User: How does a binder hold on to a helical surface where arginines and aspartates lie beside leucines and alanines? The charged groups need partners or water, while the hydrocarbon is better off buried. My target is a bacterial MmcQ/YjbR family DNA-binding protein, and my binder is a nanobody.

Target: MRSPIARLRRLCLSLPGAWEKVSHGEPTFWTGRKMFASFANAANHHGAGRHAVWCKATPVTQDLLLARSPARYFRPPYVGASGWIGIYLDSDPDWDEVAERLVHAHELAATKKRR

Starting nanobody: QVQLQESGGGLVMTGGSLRLSCAVSGRTLSLYAIAWFRQAPGKEREFVSGMFWLGGNTYSADSVKDRFTISRDKTKNTVYLQMNSLKPEDTAVYYCAADEGDSPEINQDVSAYDYWGQGTQVTVSS

Co-folded model of the target and the binder:
């Protein structure tokens, strides 16, 4: 089986202008100056023993996904207050669904704000 | 499992244009890279151009990068190869292929591609 981080990299880096850097020991994915996704390693004390990705979303989307699929989605620490979602990547998740969440996260991060 | 069907090949004059289509069917296309390869008579199959299905980042061989453009239409599940300024040396059977790999870069090796179409003939006359 291919590793979750390798699949996550392919998905994230396929997106326009996407690039990667390590932040606090974990791969993070960026467009321009904004992060849209962060890998959460199962061994990390923030990951609750399961591999996951944290990705940018909205409070409305966060509420919806957590209510409908609580076995797969969670509110990540720190960025969860800003509407981010966590997606567990163990047990061969629906990678089309993960990809949809990453596309939306990237779109949100790519939106240029006026000063 | 992914199925690929090429179309759009034919005879064209030097300097002309053709657009090839690759109809893609299957599950979990988001993980795939789709690429065009070609094989001229007596030669090995060679990489032409490829792209990631999800984000659309592309890579093309140096010999065609100024003349060929790969694209896709997610609503039609189709990958295109727009071939402009065609030359006799572009004459080949063109194949569409799919790679369910995990490399963050487009793989140029034939061996990395698990699924192949039947090919479509492109002939460029003088």
């Amino acid at each position: 089986m291919r590793s979750p981080i390798a699949r996550l990299r392919r998905l994230c880096l396929s997106l326009p202008g996407a690039w990667e850097k390590v932040s606090h020991g974990e791969p993070t994915f960026w467009t321009g100056r904004k992060m849209f996704a962060s890998f959460a390693n199962a061994a990390n004390h923030h990951g609750a023993g399961r591999h996951a990705v944290w990705c940018k979303a909205t409070p409305v989307t966060q509420d919806l996904l957590l209510a409908r699929s609580p076995a797969r989605y969670f509110r990540p620490p720190y960025v969860g207050a800003s509407g981010w979602i966590g997606i567990y990547l163990d047990s061969d998740p629906d990678w089309d669904e993960v990809a949809e969440r990453l596309v939306h996260a990237h779109e949100l991060a790519a939106t240029k704000k006026r000063r | 499992q992914v199925q690929l069907q090429e179309s759009g090949g034919g005879l064209v004059m030097t300097g002309g244009s053709l657009r090839l289509s690759c109809a893609v069917s299957g599950r979990t296309l988001s993980l795939y890279a789709i690429a065009w390869f070609r094989q001229a008579p007596g030669k090995e199959r060679e990489f032409v151009s490829g792209m990631f299905w999800l984000g659309g980042n592309t890579y093309s061989a140096d010999s065609v990068k100024d003349r060929f453009t790969i694209s896709r239409d997610k609503t039609k599940n189709t990958v295109y190869l727009q071939m402009n300024s065609l030359k006799p040396e572009d004459t080949a059977v063109y194949y569409c292929a799919a790679d369910e790999g995990d490399s963050p870069e487009i793989n140029q090796d034939v061996s990395a591609y698990d699924y192949w179409g039947q090919g479509t003939q492109v002939t460029v006359s003088s």

Advisor: The nanobody brings all three CDR loops to that surface. The structures are computer models, and every effect on binding is predicted from them rather than measured. Numbering runs sequentially along each chain, with no antibody scheme. Each variant is built on, and compared with, the best design so far.

User: In CDR2, binder L54 rests against target L11, L15, A99 and V103. What does L54->W do?

Advisor: It is expected to reduce affinity sharply. No reliable binding pose emerges, so there are no new contacts to read. Those target residues form a hydrophobic pocket, and the rigid indole is probably too bulky for it.

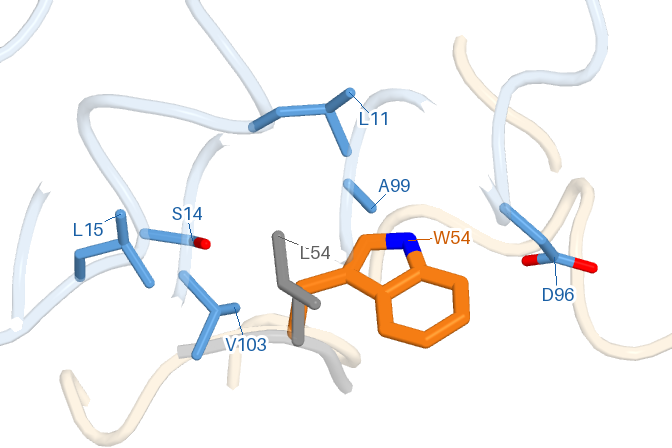
L54->W, overlaid on the earlier pose near target L11, L15, A99 and V103, with the old side chain gray, the new one orange and the target blue. Dashes in these pictures mark polar contacts in a single prediction; the description keeps to bonds found in a majority of the models.

User: And L54->Q, in the same pocket?

Advisor: Again a large predicted loss, with no trustworthy pose. Glutamine is near leucine in size, but its amide would be buried with few hydrogen-bond partners. The pocket seems to select for both shape and nonpolar character, and L54 stays.

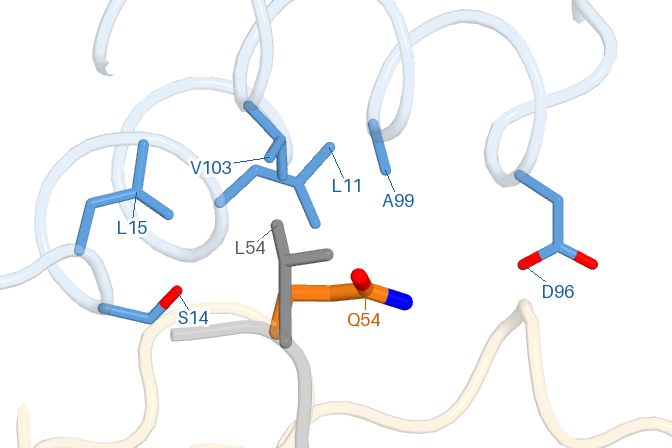
L54->Q, overlaid on the earlier pose beside target L11, L15, A99 and V103.

User: Binder S30, in CDR1, hydrogen-bonds to target D96. How does S30->K fare?

Advisor: It ranks far lower, and the complex cannot be modelled with confidence. Lysine could in principle pair with aspartate, but target L11 and A99 are also close, and a long, charged side chain may fit poorly there.

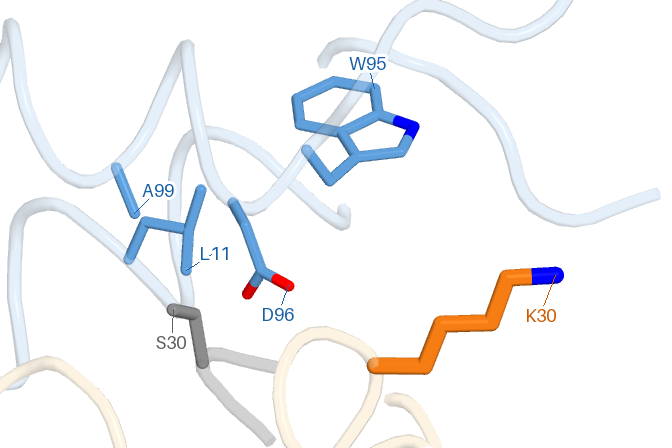
S30->K, overlaid on the earlier pose near target L11, D96 and A99.

User: What about S30->V/S103->R? Binder S30 has that bond to target D96, and S103, in CDR3, bonds through its backbone to target R10.

Advisor: The predicted effect is positive, and this becomes the best design so far. V30 gives up the hydrogen bond and nestles against target L11, D96 and A99, while binder T28 loses its backbone bond to D96. Binder R103 keeps the backbone bond to target R10. Added nonpolar burial is a plausible explanation, but neither edit is tested alone, so the credit belongs to the pair.

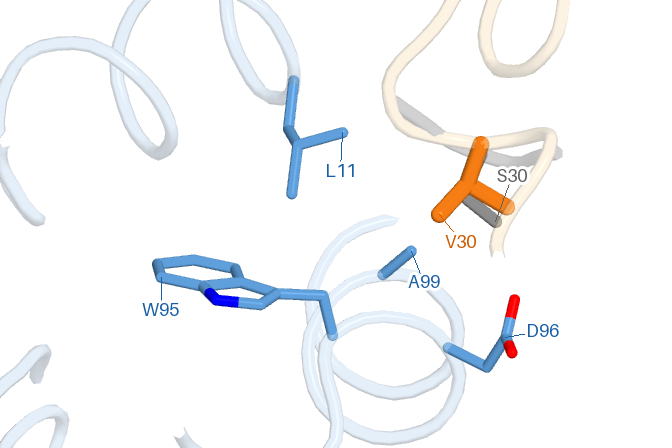
The S30->V edit among target L11, W95, D96 and A99.

User: The backbone of binder G101 also hydrogen-bonds to target R10. What happens with G101->S?

Advisor: The variant ranks lower. Serine keeps that bond and adds its own to R10, but binder R103 loses its bond to that arginine, and binder N57 loses part of its contact with target S14. A side chain here may shift the loop enough to outweigh the added bond.

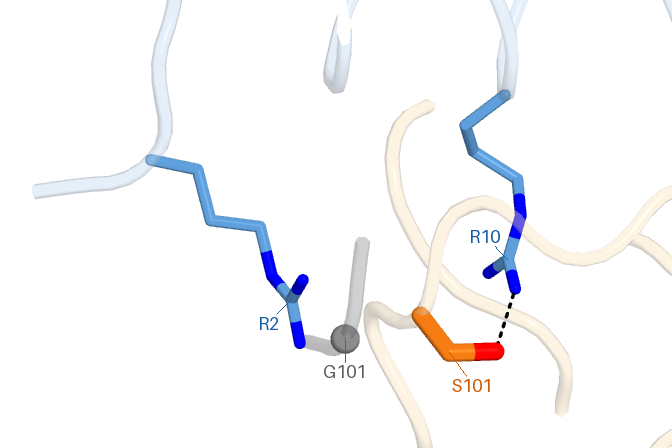
G101->S beside target R2 and R10.

User: Consider V30->R/G101->E. Binder V30 lies against target L11, D96 and A99, and G101 has its backbone bond to target R10.

Advisor: This is predicted to weaken binding greatly, and no dependable pose is found. Both new charges look complementary on paper, yet arginine may suffer as lysine did at position 30, and glutamate may disturb CDR3 as serine seems to. Either could be responsible.

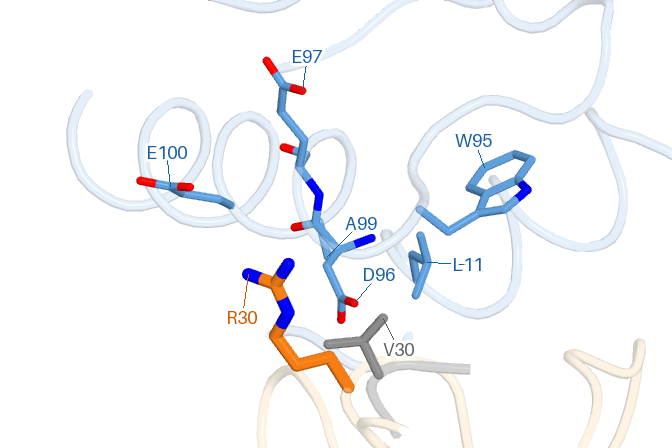
The V30->R edit, overlaid on the earlier pose near target L11, D96 and A99.

User: Binder Y32 only grazes target R10, while F52 presses against target R10 and S14. What comes of Y32->W/F52->V?

Advisor: A large predicted loss, with the binding geometry left uncertain. Valine would remove the flat ring lying against the arginine, and tryptophan could crowd its surroundings, but the two effects cannot be separated.

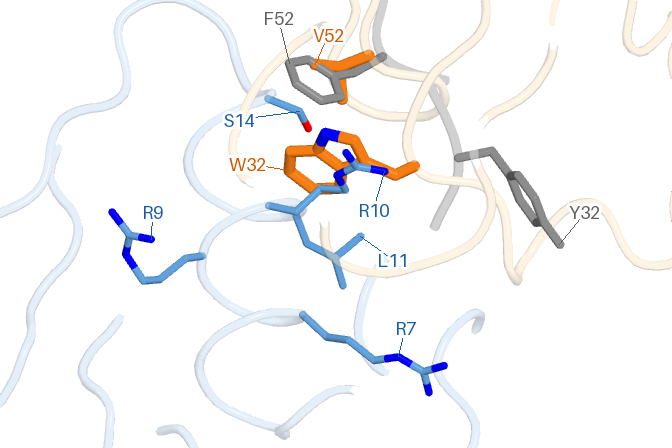
Y32->W/F52->V, overlaid on the earlier pose near target R7, R10, L11 and S14.

User: And F52->Y alone, at that same contact with target R10 and S14?

Advisor: It too ranks far lower and yields no convincing pose. Only a hydroxyl is added, which suggests that the ring tip has little room, or no partner for a polar group. Binder F52 is retained.

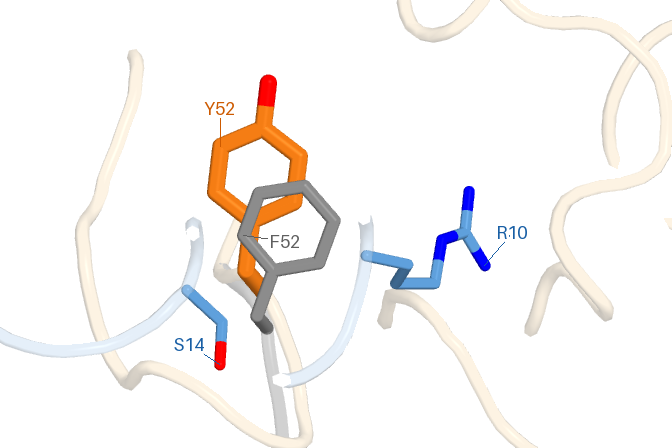
F52->Y, overlaid on the earlier pose beside target R10 and S14.

User: In the best design so far, binder E100 forms a salt bridge with target R7 and a backbone bond to target R2. What does E100->G do?

Advisor: It is expected to enhance affinity, so G100 joins V30 and R103 in the best design so far. The salt bridge disappears, the backbone bond remains, and binder P104 now reaches target R9. Exposed salt bridges are often worth little, and glycine's flexibility may let CDR3 settle more comfortably.

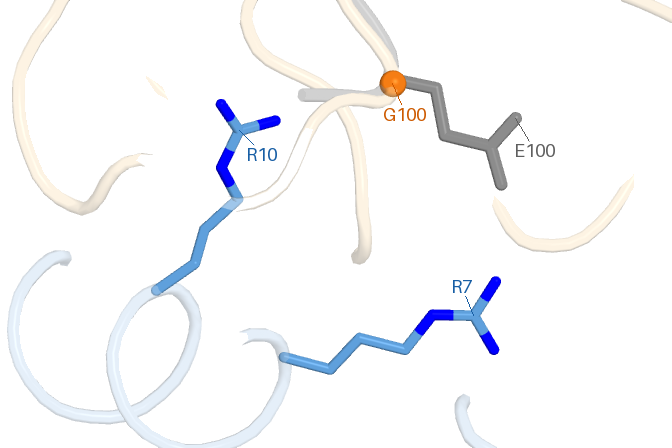
E100->G near target R7 and R10.

User: Binder G56, in CDR2, just brushes target S14. How about G56->P?

Advisor: The predicted effect is negative. Proline contacts target P16, but binder N57 loses its bond to the backbone of target L13 and its packing against S14, and binder P104 leaves target R9. The constrained ring probably reshapes the CDR2 turn.

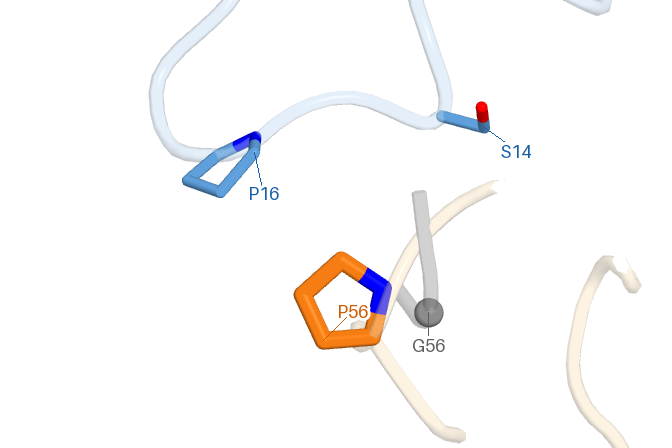
G56->P beside target S14 and P16.

User: What does G101->P make of that glycine's backbone bond to target R10?

Advisor: It is predicted to weaken binding. Proline lies against target R7 and R10 but loses the bond. The backbone of binder G100 switches from target R2 to R10, and binder D102 comes away from target A6. As with serine, replacing this glycine appears to disturb the loop's fit.

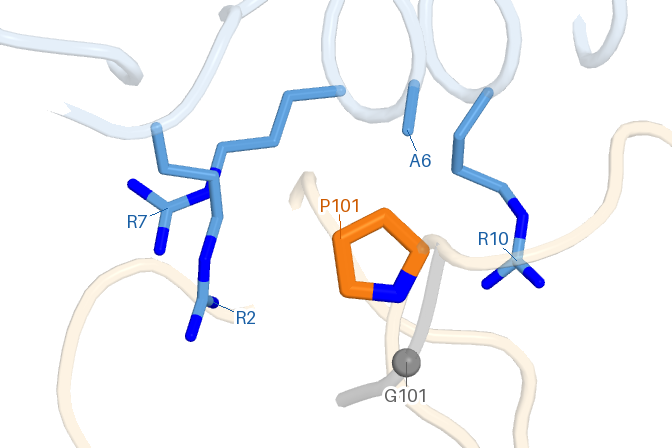
G101->P among target R2, A6, R7 and R10.

User: Binder D102 sits against target R2 and A6. What about D102->E?

Advisor: Predicted affinity is essentially unchanged. Glutamate keeps the charge and touches the same residues, so the extra methylene seems tolerated without adding anything. D102 stays.

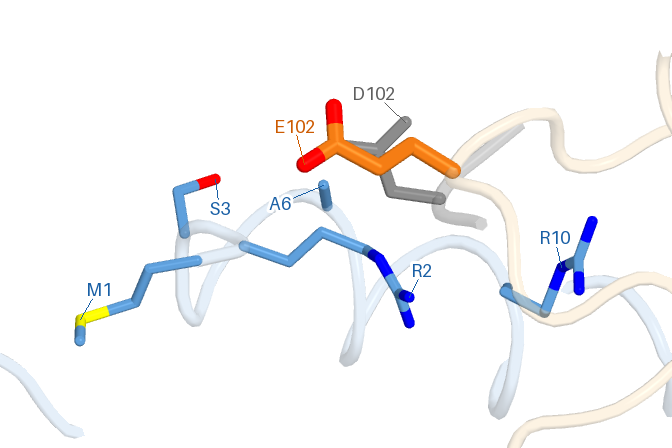
D102->E near target R2, A6 and R10.

User: Binder N57 touches target S14 and hydrogen-bonds to the backbone of target L13, S14 and L15. How does N57->W compare?

Advisor: It ranks lower. Tryptophan covers target S14 and P16 but keeps only the bond to L15. Backbone bonds also vanish from binder G55 to target S14, and from binder D99 and G101 to target R10. A small amide probably suits the exposed backbone at this helix end, whereas the indole may push the binder out of register.

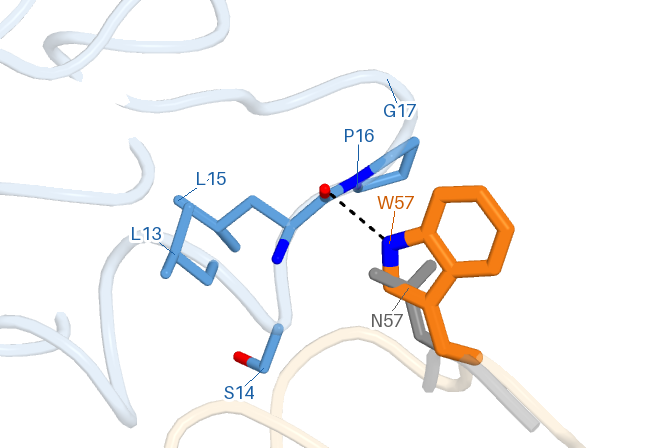
N57->W beside target L13, S14, L15 and P16.

User: Binder T28 now makes only glancing contact with target W95 and D96. What is the effect of T28->Y?

Advisor: A predicted gain, and Y28 is carried into the best design so far. Tyrosine spreads across target D94, W95 and D96 and hydrogen-bonds to the backbone of target P93. Binder D102 also gains packing and a salt bridge with target R9, although binder G55 and N57 lose contacts around target L13 and S14. The ring likely helps by covering surface that threonine hardly reaches.

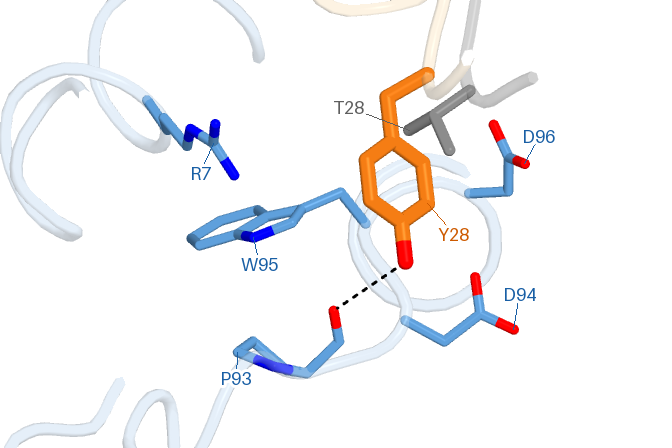
T28->Y against target P93, D94, W95 and D96.

User: Binder L31 leans on target R7 and L11, with a backbone bond to target R10. What happens with L31->S?

Advisor: The predicted effect is strongly negative. Serine keeps the R7 contact and the backbone bond but no longer reaches L11. Binder D102 loses its hold on target R9, though binder R103 regains its bond to R10. Leaving target L11 less covered is the likely cost.

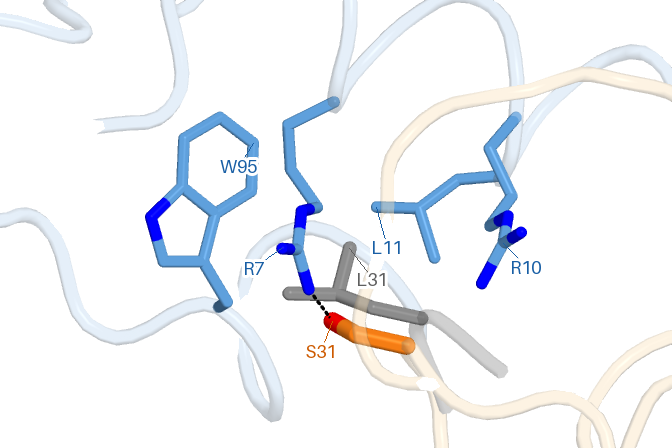
L31->S near target R7, R10, L11 and W95.

User: Binder D102 now contacts target A6 and R9, forming a salt bridge with the latter. And D102->L?

Advisor: It is expected to reduce affinity severely, with no credible pose. Leucine is similar in size but offers the nearby arginines no charge partner. Since glutamate is tolerated in an earlier design, the negative charge is probably what matters.

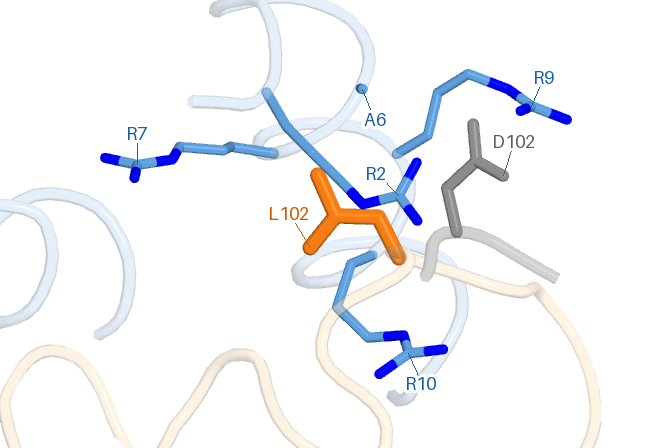
D102->L, overlaid on the earlier pose near target R2, A6, R9 and R10.

User: What about L31->Y/G100->P? Binder L31 has its contacts with target R7, R10 and L11, and G100 bonds through its backbone to target R2.

Advisor: The variant ranks far lower. Y31 keeps R7 and the R10 bond but trades target L11 for W95, while P100 only skims R2 and R10. Binder G55, N57 and R103 recover hydrogen bonds, yet binder D102 loses target R9. Losing the L11 and R9 contacts echoes the serine variant, though a stiffened CDR3 could also be responsible.

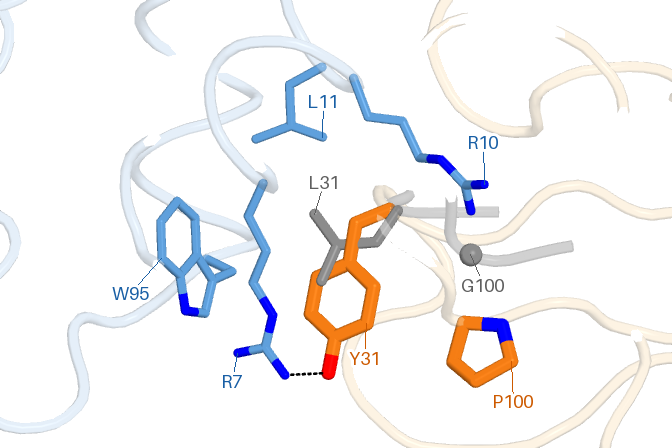
L31->Y/G100->P near target R7, R10, L11 and W95.

User: Which design comes out best overall?

Advisor: The one carrying T28->Y/S30->V/E100->G/S103->R. It ranks far higher than the start, and its interface is modelled with confidence.

Final nanobody: QVQLQESGGGLVMTGGSLRLSCAVSGRYLVLYAIAWFRQAPGKEREFVSGMFWLGGNTYSADSVKDRFTISRDKTKNTVYLQMNSLKPEDTAVYYCAADGGDRPEINQDVSAYDYWGQGTQVTVSS

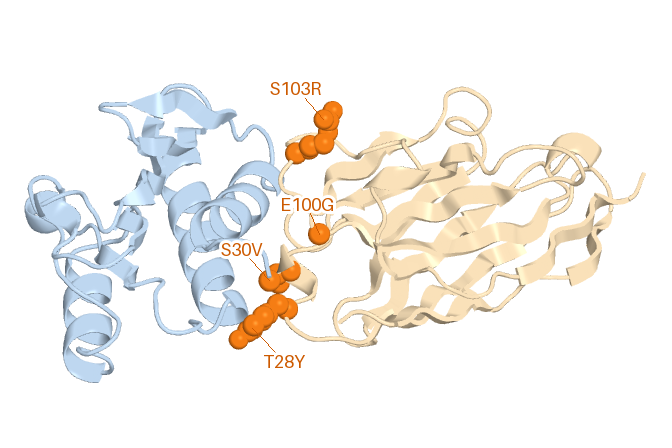
The whole final complex, with the target pale blue, the binder pale orange and the side chains that differ from the start as orange spheres.

User: So what does this target want from a binder?

Advisor: The predictions favor aliphatic cover around target L11, with binder L54 in the hydrophobic pocket and L31 alongside. V30 joins them, though its gain is shared with R103, which shows no clear contact in the final model. At the edge, they favor tyrosine at binder position 28, lying along target P93 to D96.

Target R10 is held by the ring of binder F52, a salt bridge from binder D99 and backbone bonds from L31, D99 and G101. In CDR3, the predictions favor glycine at 100 and 101 and an acid at 102, near target R9.

They disfavor bulky or polar replacements at binder positions 31 and 54, long positive side chains at 30, a hydroxyl on F52, proline at 56 or 101, tryptophan at 57 and leucine at 102. A new contact is not enough for a predicted gain when it unsettles more useful ones nearby.